# Fitting an antibody to a phage tail protein

The site on this phage tail protein from Mucilaginibacter sp. posed a mixed chemical problem. Aromatic rings lay in loops beside lysines and polar backbone groups, next to a helical stretch rich in glutamate. An antibody Fv had to cover the nonpolar surface without stranding charges away from water or a partner.

The target sequence: MNPYIGEIRMTAFDYAPKFWLTCNGMELNIREFNELYEVIGTTYGGDGKETFRLPDLSGRVPIHYGQGEGLSNYPMNQVTGSEFATLHTNTGKPAEGAVYTNETETGLINIQPALAVNFIIATFGAKHYK

The starting antibody: VH: EVQLVQSGPELKKPGASVKVSCKASGYTFTEYAINWVRQAPGQGLEWMGWINTKTGTPTYADDFKGRFVFSLDTSVSTAYLQISSLKAEDTAVYYCERESPTSNWGQGTLVTVSS VL: DIQVTQSPSSLSASVGDRVTITCITSTDIDFYLNWYQQKPGKVPKLLISGASRLQPGVPSRFSGSGSGTDFTLTISSLQPEDVATYYCLQFDPDFDTFGQGTKVEIK

Here is the predicted structure of the unmutated complex.
Amino acid sequence: MNPYIGEIRMTAFDYAPKFWLTCNGMELNIREFNELYEVIGTTYGGDGKETFRLPDLSGRVPIHYGQGEGLSNYPMNQVTGSEFATLHTNTGKPAEGAVYTNETETGLINIQPALAVNFIIATFGAKHYK
Amino acid sequence: EVQLVQSGPELKKPGASVKVSCKASGYTFTEYAINWVRQAPGQGLEWMGWINTKTGTPTYADDFKGRFVFSLDTSVSTAYLQISSLKAEDTAVYYCERESPTSNWGQGTLVTVSS
Amino acid sequence: DIQVTQSPSSLSASVGDRVTITCITSTDIDFYLNWYQQKPGKVPKLLISGASRLQPGVPSRFSGSGSGTDFTLTISSLQPEDVATYYCLQFDPDFDTFGQGTKVEIK
Repeated sequence: MNPYIGEIRMTAFDYAPKFWLTCNGMELNIREFNELYEVIGTTYGGDGKETFRLPDLSGRVPIHYGQGEGLSNYPMNQVTGSEFATLHTNTGKPAEGAVYTNETETGLINIQPALAVNFIIATFGAKHYK
Repeated sequence: EVQLVQSGPELKKPGASVKVSCKASGYTFTEYAINWVRQAPGQGLEWMGWINTKTGTPTYADDFKGRFVFSLDTSVSTAYLQISSLKAEDTAVYYCERESPTSNWGQGTLVTVSS
Repeated sequence: DIQVTQSPSSLSASVGDRVTITCITSTDIDFYLNWYQQKPGKVPKLLISGASRLQPGVPSRFSGSGSGTDFTLTISSLQPEDVATYYCLQFDPDFDTFGQGTKVEIK
């Protein structure tokens, strides 16, 4: 089955095939991409009159939107998380074996082992049921 | 606004070469493919092939394998069509087209080959 | 390689007539077919994408239908400004193929 307009896929190649664009936050003209706009609107940005934006997955892990039990709420396009975490002791003294860091600047790297791949979004395909 | 501006008309003799330019603006050049389309006088549209603007890899229709070469200069957002060993039958308008839902076309470049 | 047969090659009709142009492909191309209009001396203009999706600003008298191998462009009521040559284009990730065109004239 052909993709739905607005469907996102992962690929191992670094370009988007015909009728797809890279999910890099690019601003698009509504008149040119009116069917995609009808699907995603300004969820990812843009002025809603002449422009809208694609999702920006550069350096980000996608998660399901909404609120799981016992978890925070993540609306569509919520950007969250940080590449660095700051460590502090509760007593103000370094723990034995601790890495001494500036508590107001950079901290420990907070990125799990990861592999970058390409995310693409369909600008052409099956229409959504409205 | 997306624009594709092609180089001006060319008058050439058989056996010469020509290089048509297609300068793009108003969008991220490397995110969209460029097609090349030929139209001989009084004839229909003929798809020549396309070039992947991110990788620079061309694909040619069978009738255009050989004397026709697609290339890019991404530093100036420009695609090129080079035709070598020109023949009278190469007389045509040559279009570049940005592949997208709206299909943006250059204004066309007339190449005339006559002795 | 995919063959695209467009018919008729030309037609002449009166203002207000219903005009039908057909493209038949040698293999099933689902809905990956576009229709273009080229008025004399002008660059081609996309009318319909994906067999049936009317482009913004195109008059509603234009419509496209079909899927698989048989595709139709219809002008429900021909107008003087519709004098042009119409092309279908089959497209896929590797190759595109134009039909030979249909010249529409007003008699």

Every structure and binding effect here, however plausible, was computed rather than measured. Antibody residues carry VH or VL, all others belong to the target, and numbering is sequential along each chain.

## 1. VH Y32G, VH R98K and VL G50A

At the start, VH Tyr32 lay against target Leu21, Met26 and Phe33, VH Arg98 paired with Glu32, and VL Gly50 grazed Phe124. The calculation was essentially indifferent to these substitutions, so the starting design remained the running best. VH Lys98 kept the salt bridge and VL Ala50 met Phe124, perhaps offsetting the packing lost with the tyrosine.

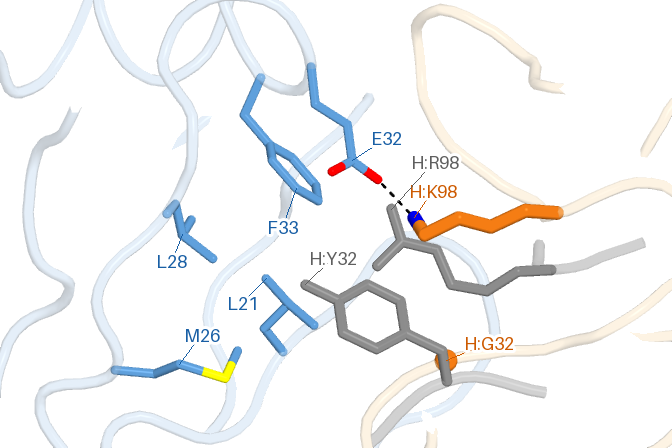
VH Y32G and R98K near target Leu21, Met26, Glu32 and Phe33, with old side chains gray, new ones orange and target residues blue. These views use one predicted model apiece and draw its polar contacts as dashes; the discussion ignores those that don't recur across predictions.

## 2. VH E99W and VH T102Y

VH Glu99 formed a salt bridge with Lys18, while VH Thr102 hydrogen-bonded to Glu32. The variant was predicted to bind more weakly and was dropped. No reliable placement emerged, but two bulky rings may have crowded the interface while sacrificing a charge pair.

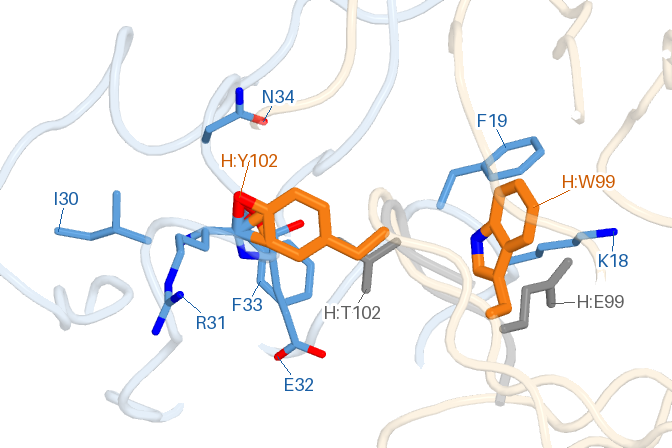
VH E99W and T102Y among target Lys18, Phe19, Glu32 and Phe33.

## 3. VH E31V and VL Y32N

VH Glu31 hydrogen-bonded to Thr22 and touched Met26; VL Tyr32 hydrogen-bonded to Asn2 and leaned on Phe124. The calculation favored this pair, which became the running best. VH Val31 retained the Met26 contact, and VL Asn32 still bonded to Asn2. Valine plausibly suited a methionine neighbor better than a carboxylate did, although either substitution could have supplied the gain.

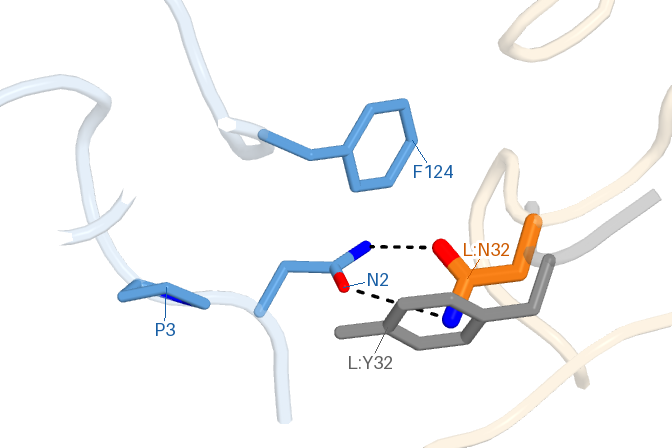
VL Y32N beside target Asn2, Pro3 and Phe124.

## 4. VH Y32R and VL D96Q

VH Tyr32 now rested on Phe33, and VL Asp96 made a salt bridge to Lys18. Strongly disfavored by the calculation, this variant was discarded without a dependable model of the complex. Placing a charge beside nonpolar surface and removing a partner of Lys18 were both plausible costs.

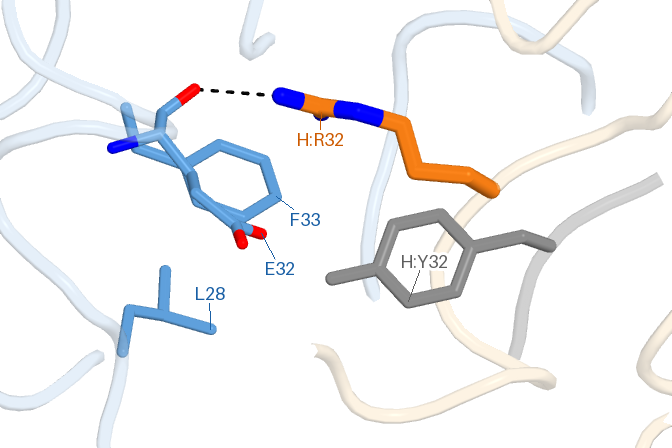
VH Y32R near target Leu28, Glu32 and Phe33.

## 5. VH Y32F and VL P56F

VH Tyr32 contacted Phe33, whereas VL Pro56 had no lasting contact. This variant was predicted to bind more tightly and took over as the running best. VH Phe32 reached both Leu21 and Phe33, VL Phe56 lay against Arg31, and VH Thr102 gained a hydrogen bond to Glu32. Shedding a hydroxyl may have suited the nonpolar patch, and aromatic rings often pack well against arginine, but the contributions were not separated.

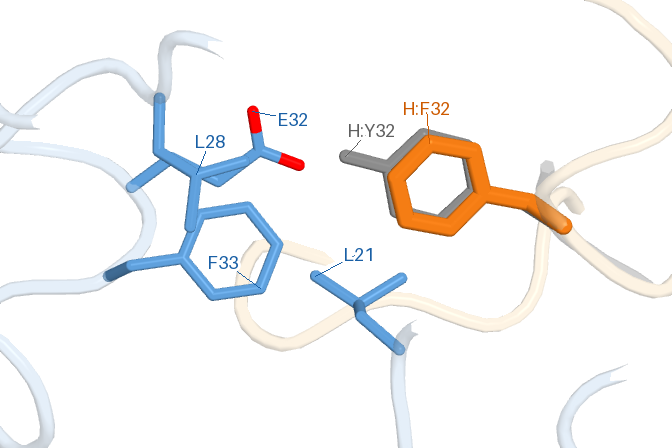
VH Y32F with target Leu21, Leu28, Glu32 and Phe33.

## 6. VH A33L, VH S100N and VL R53F

VH Ala33 and VH Ser100 only brushed Lys18 and Glu32, respectively. VL Arg53 paired with Glu35 and hydrogen-bonded to the Gly125 backbone. The calculation disfavored the combination, leaving the running best unchanged.

VH Leu33 met Lys18, VH Asn100 engaged Phe19 and Thr123, and VL Phe53 touched Asn34, Glu35 and Glu38. A phenyl ring could replace neither of the arginine's polar interactions, and that loss beside acidic residues may have outweighed the added packing.

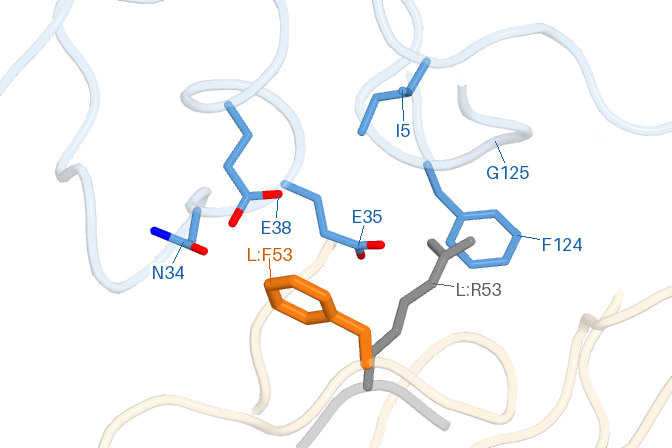
VL R53F among target Asn34, Glu35, Glu38 and Gly125.

## 7. VH A33M and VL F56P

VH Ala33 sat at the edge of Lys18, and VL Phe56 covered Arg31. Predicted binding was about the same, and neither substitution was kept. VH Met33 reached Pro17, while VL Pro56 only skimmed Arg31 and Asn34. Either the ring contributed little or the methionine compensated for its removal.

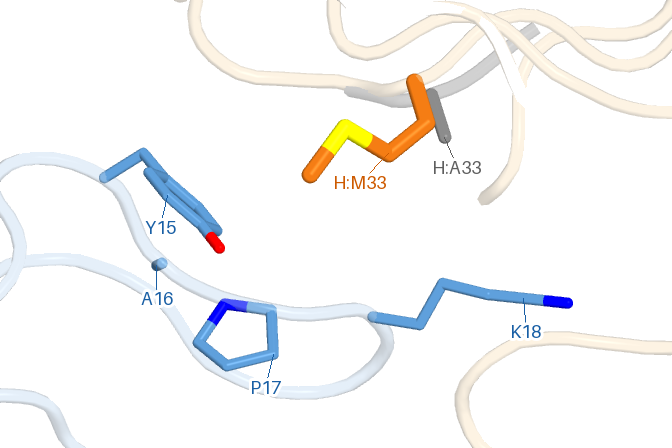
VH A33M beside target Tyr15, Ala16, Pro17 and Lys18.

## 8. VL F31N and VL Q55V

VL Phe31 spanned Asn2, Phe124, Gly125 and Ala126, while VL Gln55 had no regular partner on the target. Weaker binding was predicted, and the variant was set aside. VL Asn31 hydrogen-bonded to Asn2 and the Gly125 backbone, but VL Asp30 and VL Arg53 lost their bonds to those same residues. VL Val55 made no persistent contact. The ring's packing had apparently been traded for hydrogen bonds that merely replaced existing ones.

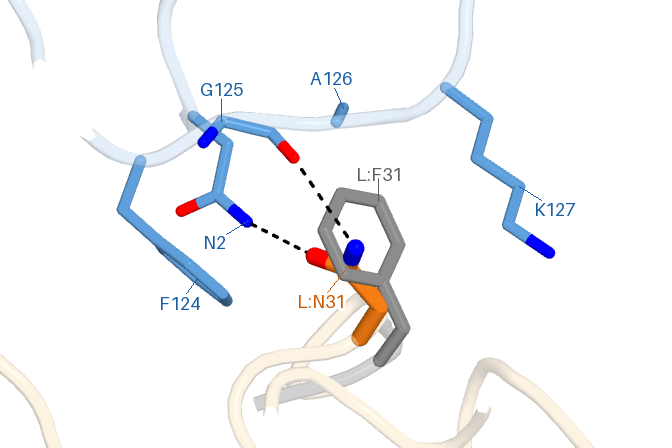
VL F31N with target Asn2 and the Phe124 to Lys127 loop.

## 9. VH E99D and VL F31G

VH Glu99 lay against Lys18 and Phe19, and VL Phe31 against Asn2 and the Phe124 loop. With both shortened, the antibody was predicted to bind much more weakly and was not retained. Its position was uncertain, though lost reach in VH and the loss of an entire ring in VL were reasonable explanations.

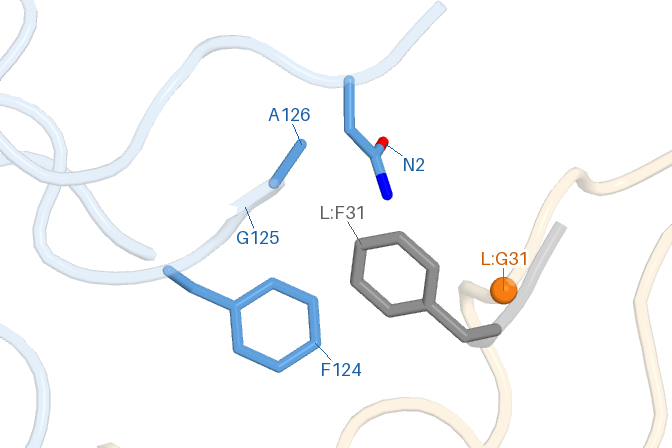
VL F31G near target Asn2, Phe124, Gly125 and Ala126.

## 10. VH K54G, VL G50K and VL F56Y

VH Lys54 contacted Tyr15, VL Gly50 lightly met Phe124, and VL Phe56 rested on Arg31. The calculation strongly disfavored this variant, so the running best stood. There was no trustworthy structure to interpret. A lysine might not have fitted where glycine had been, and packing on Tyr15 was probably reduced.

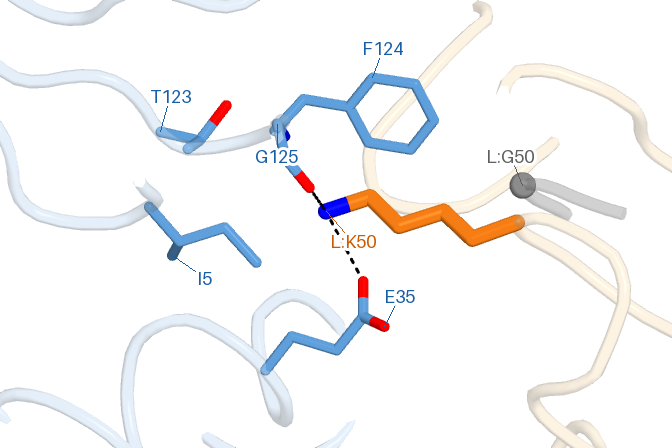
VL G50K among target Ile5, Glu35, Thr123 and Phe124.

## 11. VH F32I, VH N52Q and VL D92L

VH Phe32 touched Leu21 and Phe33, VH Asn52 scarcely reached Tyr15, and the backbone of VL Asp92 hydrogen-bonded to Lys18. Favored by the calculation, this variant became the running best.

VH Gln52 lay against Tyr15 and hydrogen-bonded to the Ala16 backbone, suggesting that one extra methylene brought its amide within range. VH Ile32 only grazed its neighbors, and VL Leu92 held no stable contact. Elsewhere, VH Asn35 bonded to Lys18, and VH Ser100 engaged Phe33 and the Glu32 backbone, while some other contacts lapsed. The gain may have reflected this wider rearrangement and could not be assigned to one substitution.

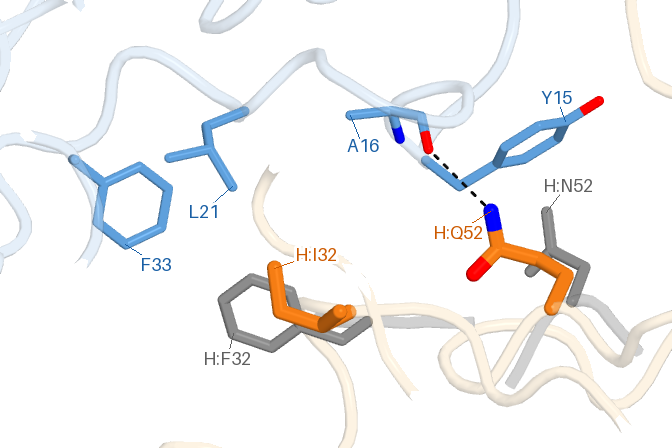
VH F32I and N52Q with target Tyr15, Ala16, Leu21 and Phe33.

## 12. VL D30S and VL F31L

VL Asp30 hydrogen-bonded to Asn2, next to where VL Phe31 covered the Phe124 loop. Much weaker binding was predicted, and the pair was rejected. The complex could not be modelled with confidence. Leucine may have been a poor replacement for a flat ring, or serine may have fallen short of Asn2.

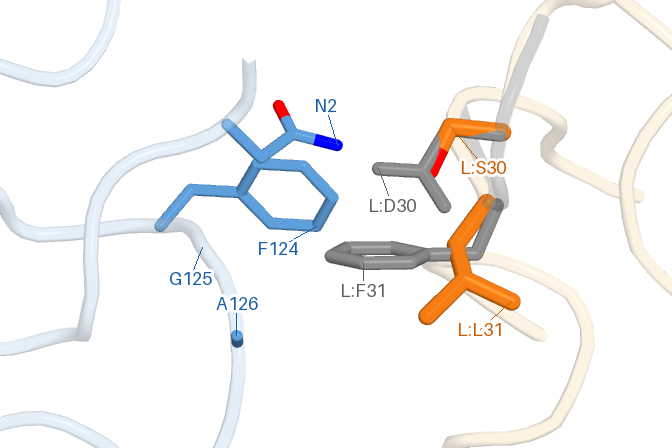
VL F31L and D30S, laid onto the earlier design's pose, near target Asn2, Phe124, Gly125 and Ala126.

## 13. VL F31N and VL L92D

VL Phe31 bridged Asn2 and the Phe124 loop, whereas VL Leu92 lacked a steady partner. This variant was heavily disfavored by the calculation and went no further. The antibody shifted, VL Asn31 bonded only to Asn2, and VL Asp92 did not recover its bond to Lys18. VH Asn35 and VH Ser100 also lost contacts, suggesting that the disturbance spread across both chains.

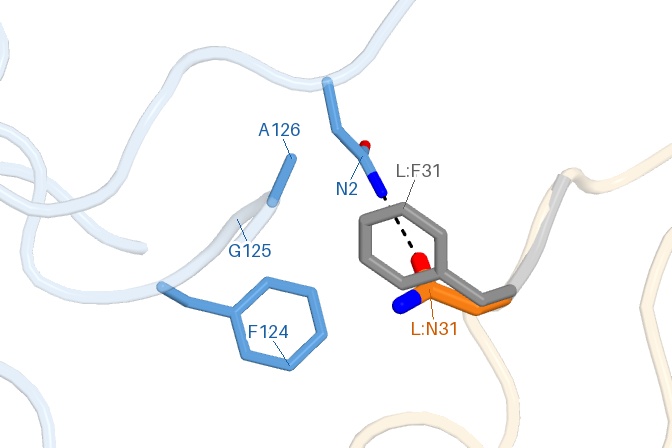
VL F31N beside target Asn2, Phe124, Gly125 and Ala126.

## 14. VH E99M and VL F31N

In the running best, VH Glu99 leaned on Phe19 and VL Phe31 on Asn2 and the Phe124 loop. The variant was predicted to bind far more weakly and was dropped. VH Met99 touched Lys18, which lost its bond to VH Asn35, while VL Asn31 bonded to Asn2 and the Gly125 backbone. Lost ring packing and less polar surroundings for Lys18 could each have contributed.

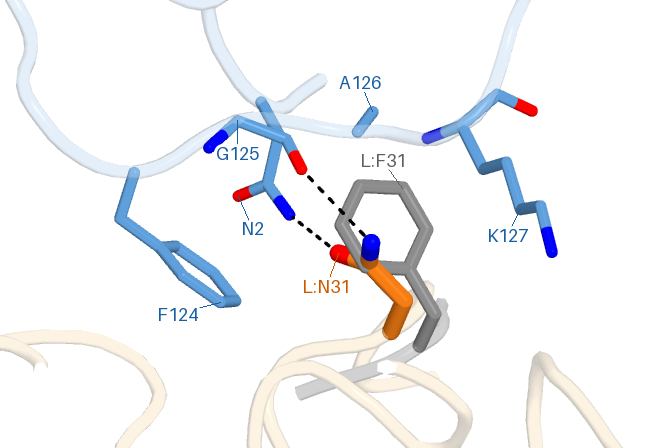
VL F31N near target Asn2, Phe124, Gly125 and Lys127.

## 15. VL F31N and VL F56P

These substitutions replaced VL Phe31, at Asn2 and the Phe124 loop, and VL Phe56, at Arg31. The calculation sharply disfavored them, and neither was adopted. No credible binding geometry emerged. Because proline had been tolerated at VL position 56 earlier, VL F31N seemed the likelier cause.

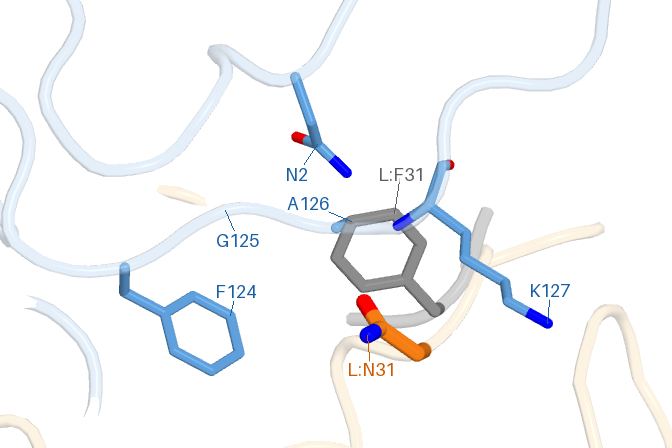
VL F31N alongside target Asn2 and Phe124 through Lys127.

## 16. VH T102I and VL F31N

VH Thr102 rested against Glu32, and VL Phe31 against Asn2 and the Phe124 loop. Predicted binding was far weaker, leaving the running best in place. VH Ile102 contacted Arg31 and Glu32, and VH Glu99 regained its salt bridge to Lys18, but VL Asn31 held only Asn2. The additions apparently could not repay the missing ring and the hydrogen bonds lost by VH Asn35 and VH Ser100.

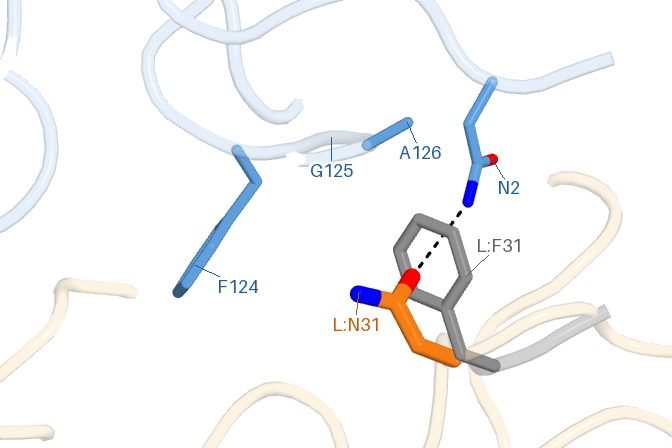
VL F31N with target Asn2, Phe124, Gly125 and Ala126.

## 17. VH I32F and VL F31N

VH Ile32 made glancing contact with Leu21 and Phe33, while VL Phe31 covered Asn2 and the Phe124 loop. The variant was strongly disfavored by the calculation and was not kept. VH Phe32 restored packing on Phe33, but VL Asn31 touched only Phe124, and VH Lys54 left Tyr15. A ring restored in VH seemingly could not make up for one removed from VL.

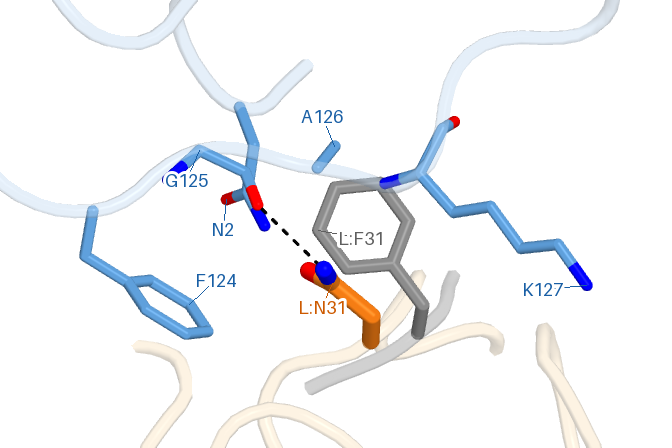
VL F31N next to target Asn2, Phe124, Ala126 and Lys127.

## The resulting design

Variant 11 was the overall best, carrying VH E31V, Y32I and N52Q with VL Y32N, P56F and D92L. It was predicted to bind far more tightly than the starting antibody, with moderate confidence in the modelled interface.

Its sequence: VH: EVQLVQSGPELKKPGASVKVSCKASGYTFTVIAINWVRQAPGQGLEWMGWIQTKTGTPTYADDFKGRFVFSLDTSVSTAYLQISSLKAEDTAVYYCERESPTSNWGQGTLVTVSS VL: DIQVTQSPSSLSASVGDRVTITCITSTDIDFNLNWYQQKPGKVPKLLISGASRLQFGVPSRFSGSGSGTDFTLTISSLQPEDVATYYCLQFLPDFDTFGQGTKVEIK

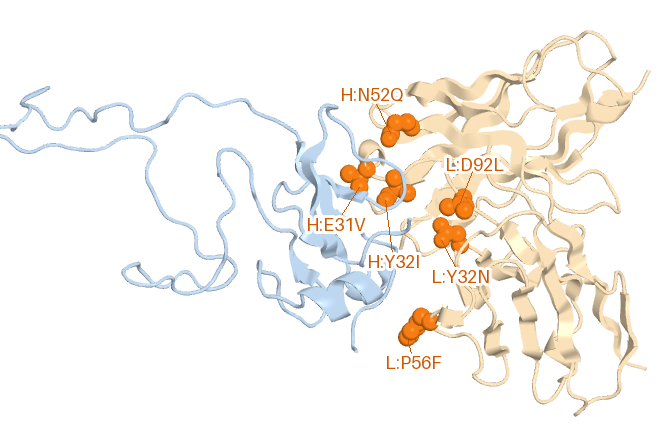
The whole final complex, with the target pale blue, the antibody pale orange and side chains that differ from the start as orange spheres.

## What this target asked of a binder

The predictions most consistently favored phenylalanine at VL position 31, spread across Asn2 and Phe124 to Ala126. Every variant with asparagine, glycine or leucine there was disfavored, although each also carried another substitution. VL Phe91 and VH Pro101 supplied further nonpolar cover for Phe19 and Phe124, as VH Val31 did for Leu21 and Met26. Rings appeared optional at position 32 of either chain, and the value of VL Phe56 remained uncertain.

Around that packing, the favored model paired opposite charges: VL Asp96 with Lys18, VH Arg98 with Glu32, and VL Arg53 with Glu35. It also placed hydrogen-bonding side chains at Asn2 (VL Asp30 and VL Asn32), Lys18 (VH Asn35) and the Ala16 backbone (VH Gln52).

The predictions disfavored combinations that removed the charge of VL Arg53 or VL Asp96, replaced VH Glu99, or introduced a long cation at VH position 32 or VL position 50. Overall, they favored keeping the Phe124 loop under a ring and the nearby charges partnered over gaining new contacts at their expense.